User: What is the target?

Model: It is a contact-dependent growth inhibition system immunity protein from Chitinophaga, or possibly one domain of it.

User: Where does this 81-residue minibinder sit on it?

Target: MSTYIDNTIETLENKIWEYKKFPTILIETCHNARKKKIKDLSLNELRTLLQQDIGVPYILPSVMEILEKDLLADSRFYPGDLLLAAISMSDRTWKQHTETGMRLKALLDDAVQREDWRVNSKIQDAVERFRNARVLA

Starting binder: MPEFSLESLARFREQEFEMLSERLEGFENNPVAMAYREILRALLKAMRESEDKEEKLILIQIFEILLEELERLVEEARRRQ

Predicted structure:
Amino acid sequence: MSTYIDNTIETLENKIWEYKKFPTILIETCHNARKKKIKDLSLNELRTLLQQDIGVPYILPSVMEILEKDLLADSRFYPGDLLLAAISMSDRTWKQHTETGMRLKALLDDAVQREDWRVNSKIQDAVERFRNARVLA
Amino acid sequence: MPEFSLESLARFREQEFEMLSERLEGFENNPVAMAYREILRALLKAMRESEDKEEKLILIQIFEILLEELERLVEEARRRQ
């Protein structure tokens, strides 16, 4: 259970983004997501925030709970797109969350051994890079 | 507030287009969806080649709108199957 689910990223970071008009839809999406309680974020909002490196310390526990229940959760595009966003975070980011990274690696080590493991090549390549990442050794 | 570079914004949308394009397998006979895909491909090329920040931002804004329309078409078609 995440300790942050009743909080917003905006409050946790103590930082307000001052926009009168958003330059792009992506920026608006991130701004609005930062104002929602973490428990109210959609899977796609979580994927987007991970990809933009926004609020990661606060949303990662919630992302892990989702992945632990359904490793190939479909946030918007196809099964595993949330997983892909998580494992594609930089080594610098994962260095700050090594316990969580080891938990995810253990889930993946087990999952890749199953006969029903079926993912596209992009996810498979990212999974192998993540499982072999030196930051998790 | 984190700085959103135009290159970062464009790369994010390119990745989403690549994901959505994988879902277009089986839709090759849908001429509207294929037209959107080709327009989006042309926009990606223009976004990569643009050296003018204002032009690049406008291209990104157009790309975002058309990408959402393609996603809507793909979701509608999937529900019919």
């Amino acid at each position: 259970m995440s300790t942050y689910i009743d909080n917003t990223i905006e409050t946790l970071e103590n930082k307000i983004w001052e926009y009168k008009k958003f330059p792009t839809i992506l920026i608006e999406t991130c701004h609005n997501a930062r104002k929602k309680k973490i428990k109210d974020l959609s899977l796609n909002e979580l994927r987007t925030l991970l990809q933009q490196d926004i609020g990661v310390p606060y949303i990662l526990p919630s992302v892990m709970e989702i992945l632990e229940k359904d490793l190939l959760a479909d946030s918007r595009f196809y099964p595993g797109d949330l997983l892909l966003a998580a494992i594609s975070m930089s080594d610098r980011t994962w260095k700050q969350h090594t316990e969580t990274g080891m938990r995810l690696k253990a889930l993946l080590d087990d999952a890749v051994q199953r006969e029903d493991w079926r993912v596209n090549s992009k996810i498979q390549d990212a999974v192998e890079r993540f499982r072999n990442a030196r930051v998790l050794a | 507030m984190p700085e959103f570079s135009l290159e970062s914004l464009a790369r994010f949308r390119e990745q989403e287009f690549e994901m959505l394009s994988e879902r277009l397998e089986g839709f090759e006979n849908n001429p509207v969806a294929m037209a959107y895909r080709e327009i989006l491909r042309a926009l990606l090329k223009a976004m990569r080649e643009s050296e003018d920040k204002e032009e690049k931002l406008i291209l990104i804004q157009i790309f975002e709108i058309l990408l959402e329309e393609l996603e809507r078409l793909v979701e509608e078609a999937r529900r019919r199957q």

Model: The site includes a largely hydrophobic patch of target W17, P23, I25, L26, I27 and C30, covered by the binder's N-terminal loop and helices 1 and 3. Helix 1 continues past polar target R47, T48, Q51 and Q52 toward R76, F77, Y78 and K122. All structures and binding effects here are model predictions, not experimental findings.

User: What happens with R13F+E71A in the binder?

Model: Predicted affinity barely changes, so the start remains the best design so far. Binder R13 sits near the like-charged target R76, whereas F13 packs on target L26. A71 touches target F77 but gives up E71's salt bridge to R76, and binder E16 loses its bridge there too. The gains and losses may cancel.

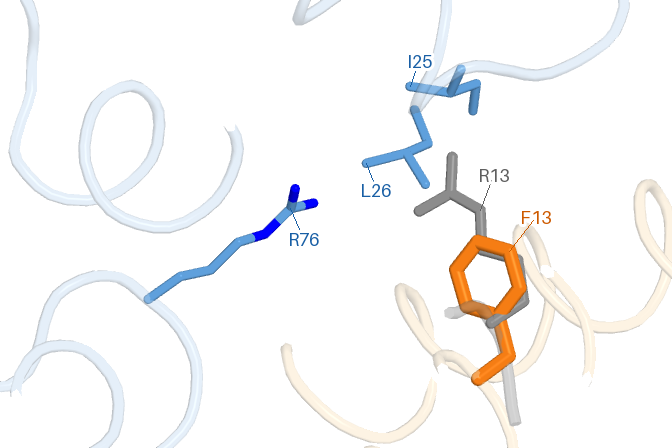
R13F beside target I25, L26 and R76, with the old side chain gray, the new one orange and target residues blue. Throughout, dashed lines are the polar contacts of just the one model drawn; a bond that most other predictions lack is treated as absent in the text.

User: How about F12Y+Q61E?

Model: Predicted affinity falls sharply, and the candidate has no reliable placement. Binder F12 normally lies against target L26, T48 and Q51, while Q61 in helix 3 hydrogen-bonds to the backbone of target P23. The added hydroxyl may not fit, or glutamate may be unable to donate that bond.

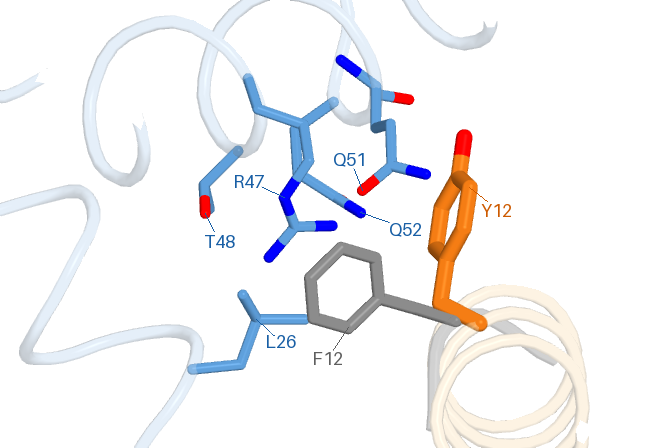
F12Y overlaid on the earlier pose, with target L26, T48, Q51 and Q52.

User: And L57F+E64Q, both in helix 3?

Model: There is a large fall in predicted affinity, with no clear binding arrangement. In the start, binder L57 rests on target P23, and E64 hydrogen-bonds to the backbone of target I25 and L26. A carboxylate suits exposed backbone NH groups, so neutralizing it could be costly, though the bulkier F57 may contribute.

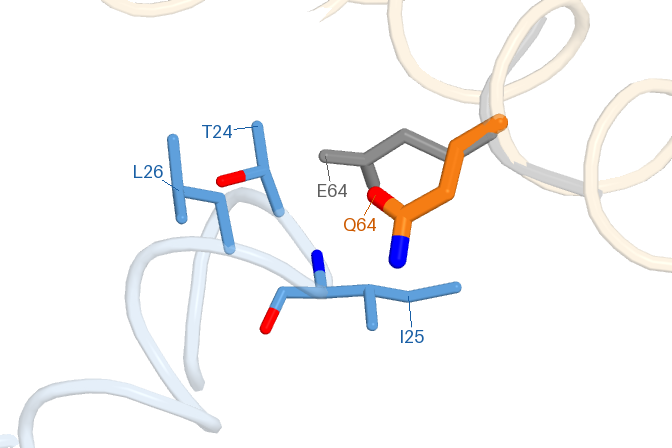
E64Q overlaid on the earlier pose, with target T24, I25 and L26.

User: What does M1W+P2W do?

Model: Predicted affinity falls. Binder W1 keeps methionine's contacts with target W17 and Y19 and also reaches P23 and I27. However, W2 only grazes target Y19, losing proline's packing on W17, and binder F12 leaves target T48. The extra bulk seems not to repay what it disturbs.

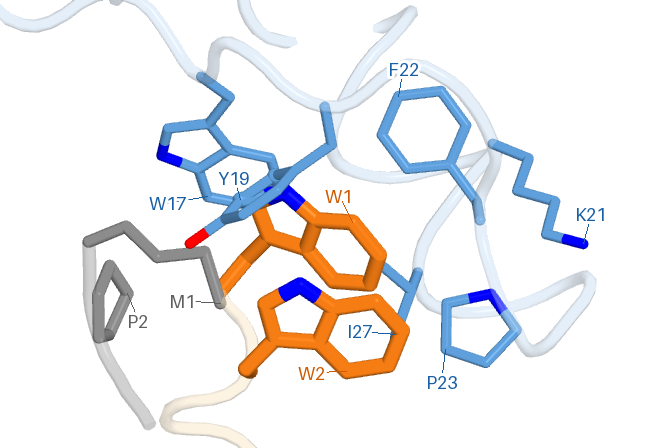
M1W+P2W, with the old binder overlaid on the new pose, near target W17, Y19, P23 and I27.

User: What about F12Q+Q15R in helix 1?

Model: Predicted affinity rises, making this the best design so far, and both mutations carry forward. Binder Q12 still packs on target L26 and Q51, and adds hydrogen bonds to T48, Q51 and Q52. Binder S8 also bonds to target Q52. R15, like the glutamine before it, only brushes the target. An amide that both donates and accepts hydrogen bonds probably suits this polar patch, although neither mutation appears alone.

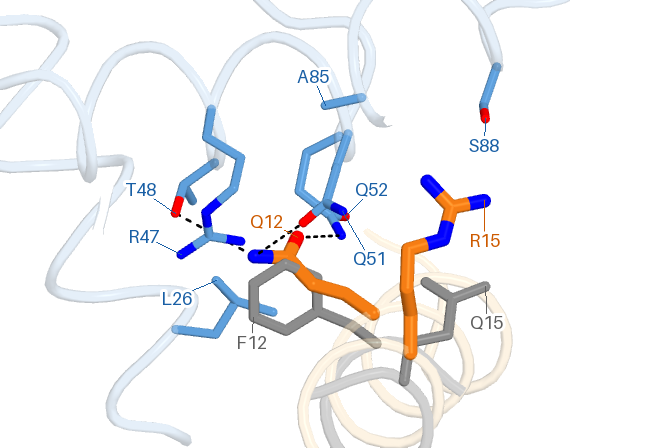
F12Q+Q15R with target L26, T48, Q51, Q52, A85 and S88.

User: From there, how does E16R+E71M fare?

Model: Predicted affinity falls steeply, and no dependable pose emerges. In the best design so far, binder E16 forms a salt bridge with target R47, and E71 with target R76. The candidate removes both acids and puts a positive charge near those arginines, plausibly turning attraction into repulsion.

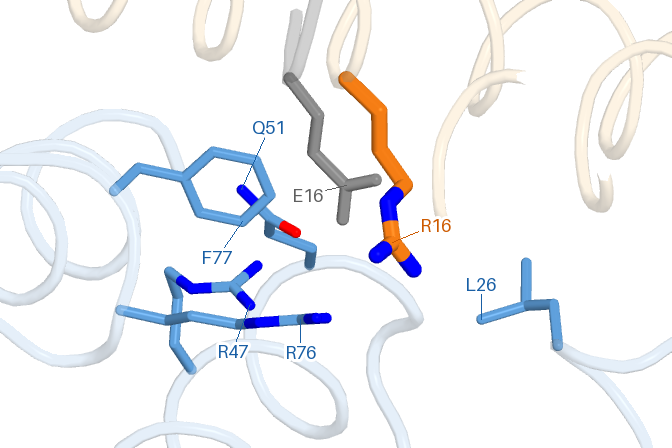
E16R with target R47, R76 and F77.

User: And F4E+R13A?

Model: The fall in predicted affinity is large, and the binder's position becomes uncertain. Binder F4, in the N-terminal loop, nestles among target W17, I27, C30, Q52 and I54. Burying a charge in that mostly nonpolar pocket is the likelier problem, since R13A removes no evident favorable contact.

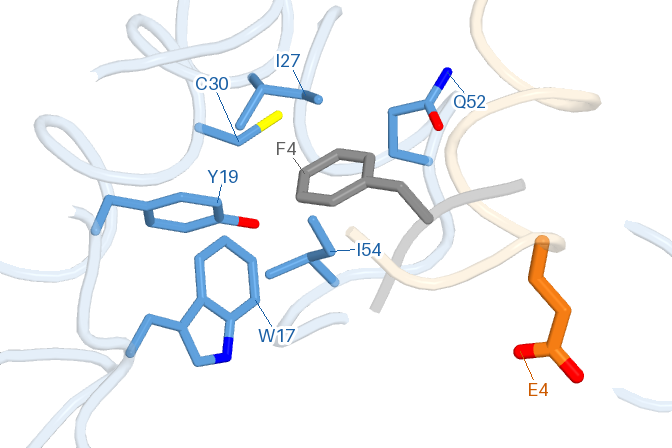
F4E overlaid on the earlier pose, with target W17, I27, C30 and I54.

User: What comes of L9Q+E64D?

Model: Predicted affinity falls. Binder Q9 keeps leucine's contacts with target L26 and I27 and adds a hydrogen bond to T24, but puts a polar group against hydrophobic side chains. D64 still touches target I25 yet loses the backbone bonds to I25 and L26. Keeping the charge apparently cannot make up for the shorter reach.

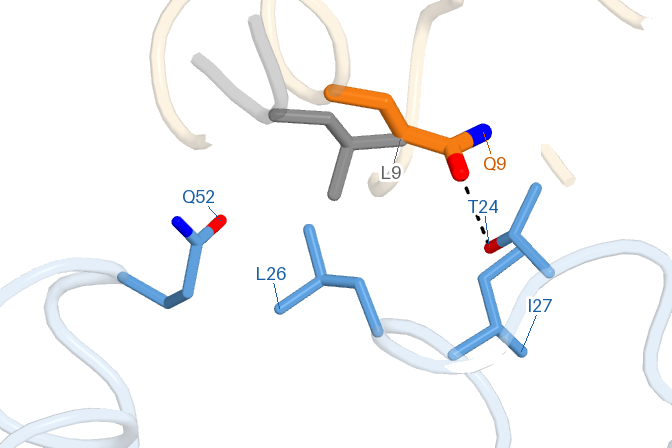
L9Q with target T24, L26 and I27.

User: How does F4N+L9K compare?

Model: Predicted affinity falls a long way, with no trustworthy pose. Binder F4 and L9 together cover the target's hydrophobic surface around I27. A small amide and a charged lysine are probably poor substitutes, as both cost energy to pull out of water.

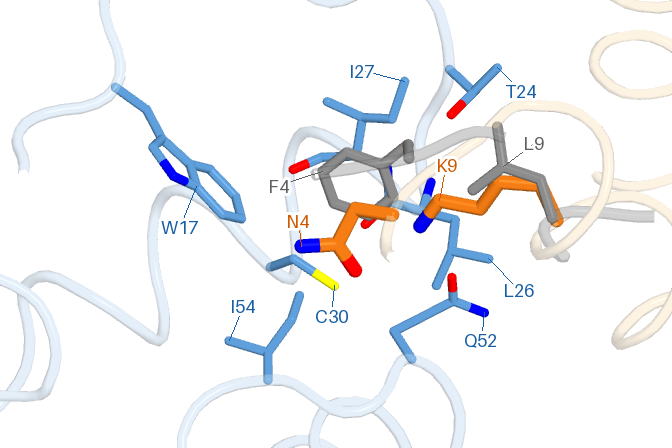
F4N+L9K overlaid on the earlier pose, with target W17, L26, I27 and C30.

User: What about E16D+R23A?

Model: This brings a large fall in predicted affinity. Binder D16 still packs on target F77 but loses the salt bridge to R47, presumably being too short. A23 lacks arginine's hydrogen bond to the target F77 backbone and hardly reaches Y78. Binder S8 also loses its bonds to target Q52, so the damage may spread along helix 1.

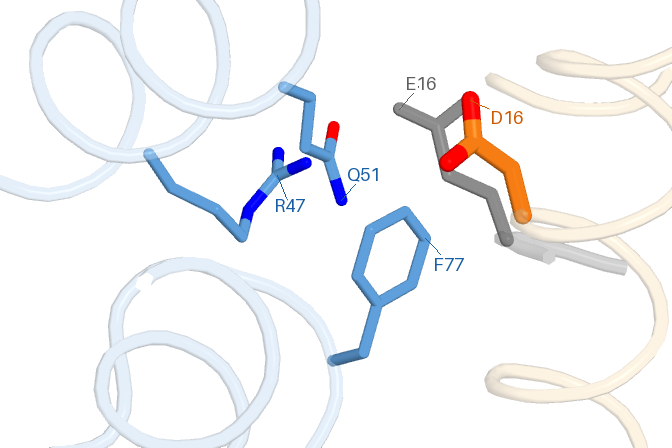
E16D with target R47, Q51 and F77.

User: And L57F+Q61N?

Model: Predicted affinity falls. Binder F57 extends its packing from target P23 to T24, but the shorter N61 loses the hydrogen bond to the P23 backbone. That loss may matter, although L57F also occurs in an earlier weaker candidate and cannot be cleared.

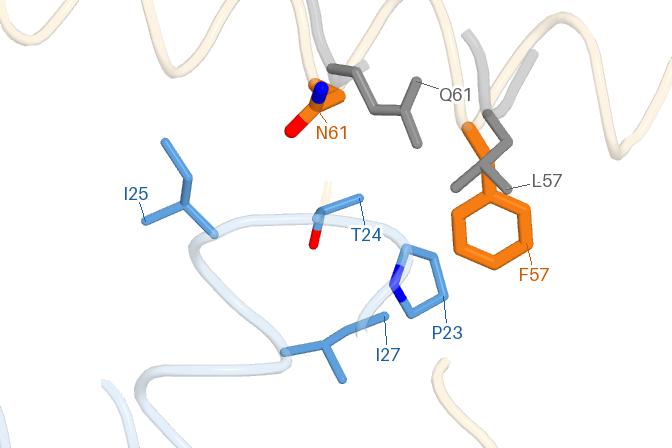
L57F+Q61N with target P23, T24 and I25.

User: What is the effect of F4Y+M19Y?

Model: Predicted affinity holds about level, and the best design so far stays. Binder Y4 packs on target P23 and I27, leaving much of phenylalanine's pocket. Y19 in binder helix 1 keeps methionine's packing on target F77 and Y78, loses D81 and L84, and gains a hydrogen bond to the F77 backbone. Both rings may be tolerated, or one may offset the other.

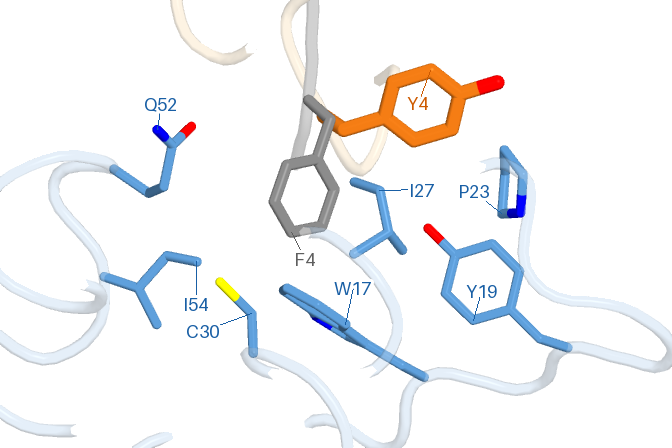
F4Y with target W17, P23, I27, C30 and I54.

User: How about M1N+S8I?

Model: Predicted affinity falls heavily. Binder N1 trades methionine's packing on target P23 and I27 for backbone hydrogen bonds to target E18 and Y19. I8 cannot reproduce serine's bonding to target Q52, and binder F4 slips off target C30. The new bonds seem not to compensate for the rearrangement.

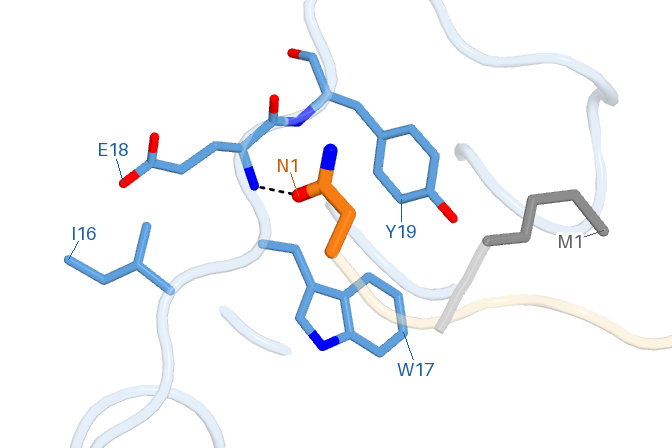
M1N, with the old binder overlaid on the new pose, near target W17, E18 and Y19.

User: And F4A+E22Q?

Model: A steep fall in predicted affinity follows, with no convincing placement. Alanine would leave binder F4's pocket largely empty. Glutamine could in principle preserve binder E22's hydrogen bond to target N120, so the missing ring is the more plausible cause.

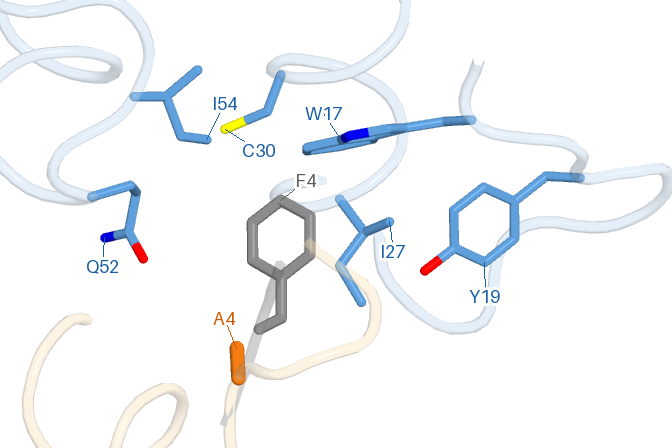
F4A overlaid on the earlier pose, with target W17, I27, C30 and I54.

User: What does E18F+M19V do?

Model: Predicted affinity falls. Binder F18 makes no lasting contact, whereas E18 forms a salt bridge with target K122. The shorter V19 keeps target F77 and Y78 but not D81 or L84. Since tyrosine at 19 also loses those residues without an overall fall, the salt bridge is a reasonable suspect.

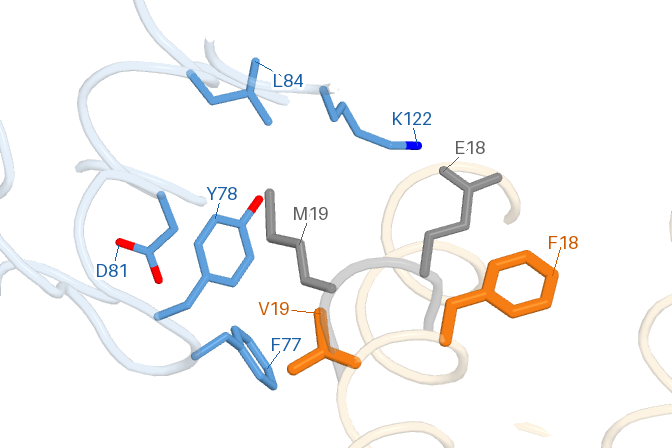
M19V+E18F with target F77, Y78, D81, L84 and K122.

User: What about R13Q+L66T?

Model: Predicted affinity rises, and both mutations carry forward in the new best design so far. Neither binder Q13 nor T66 steadily touches the target, and nor does the original L66. Removing the positive charge near target R76 may help, and binder E16 regains its salt bridge there. Yet binder S8 loses its bonds to target Q52, and Q12 its bond to T48, so the contacts explain the gain only partly.

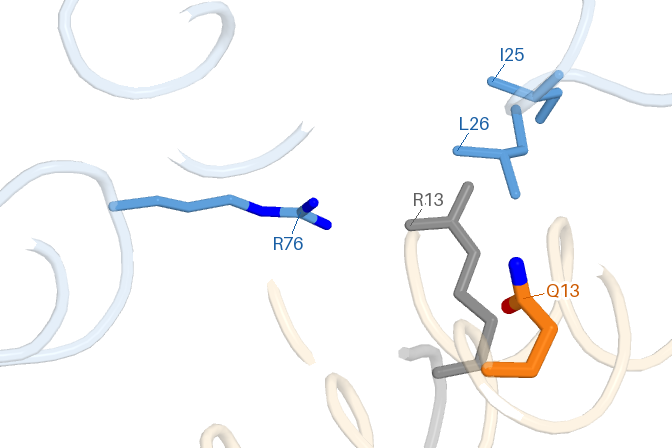
R13Q with target I25, L26 and R76.

User: And M1I+E16Q?

Model: Predicted affinity falls markedly. Binder M1 only skims target Y19 at this stage, and I1 makes no steady contact. Q16 loses the salt bridge to target R76 and most of the packing on F77, which is probably the greater cost.

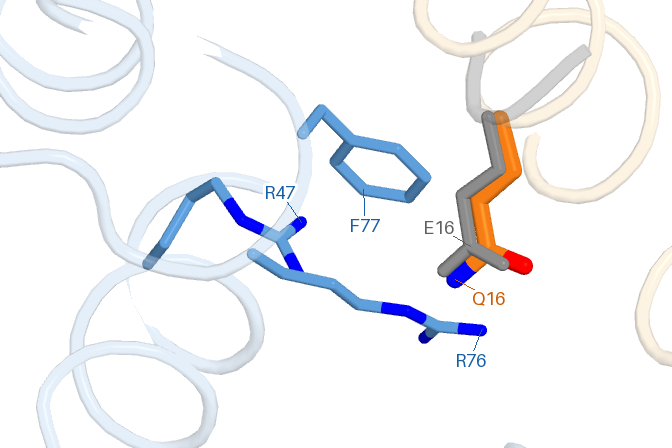
E16Q with target R47, R76 and F77.

User: Which design is best overall?

Model: It is the one carrying F12Q+R13Q+Q15R+L66T. Its predicted affinity is far above the start's, and its interface is modelled with confidence.

Final binder: MPEFSLESLARQQEREFEMLSERLEGFENNPVAMAYREILRALLKAMRESEDKEEKLILIQIFEITLEELERLVEEARRRQ

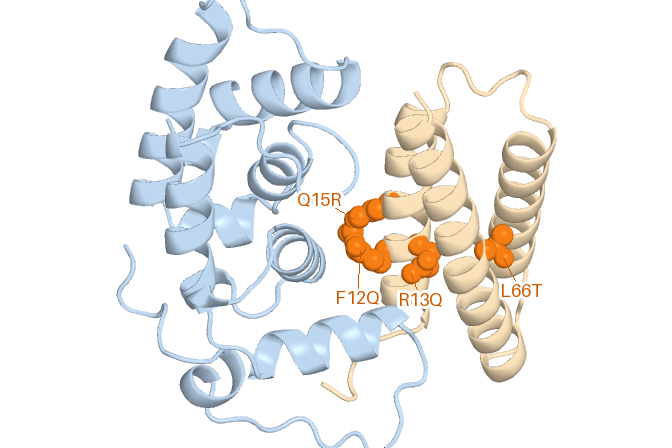
The whole final complex, with the target pale blue, the binder pale orange and side chains that differ from the start as orange spheres.

User: What does this target want from a binder?

Model: The mutations come in pairs, so preferences at single positions are inferences. The predictions favor an aromatic ring at binder position 4, ideally phenylalanine among target W17, I27, C30 and I54, backed by leucine at 9 against L26 and I27. They favor glutamine at 12 for hydrogen bonds to target Q51 and Q52, accompanied by arginine at 15.

Near target R47 and R76, they favor glutamate at binder 16 and, less certainly, an acid at 71 and a neutral residue at 13. Farther along helix 1, they support keeping E18 opposite target K122, methionine or tyrosine at 19 on target F77 and Y78, and R23 at the F77 backbone. In helix 3, they favor L57, Q61 and E64 along target P23 to L26.

They argue against small or strongly polar residues at 4, polar ones at 9, shortening the side chains that reach the target's backbone, and shortening, neutralizing or reversing the acid at 16.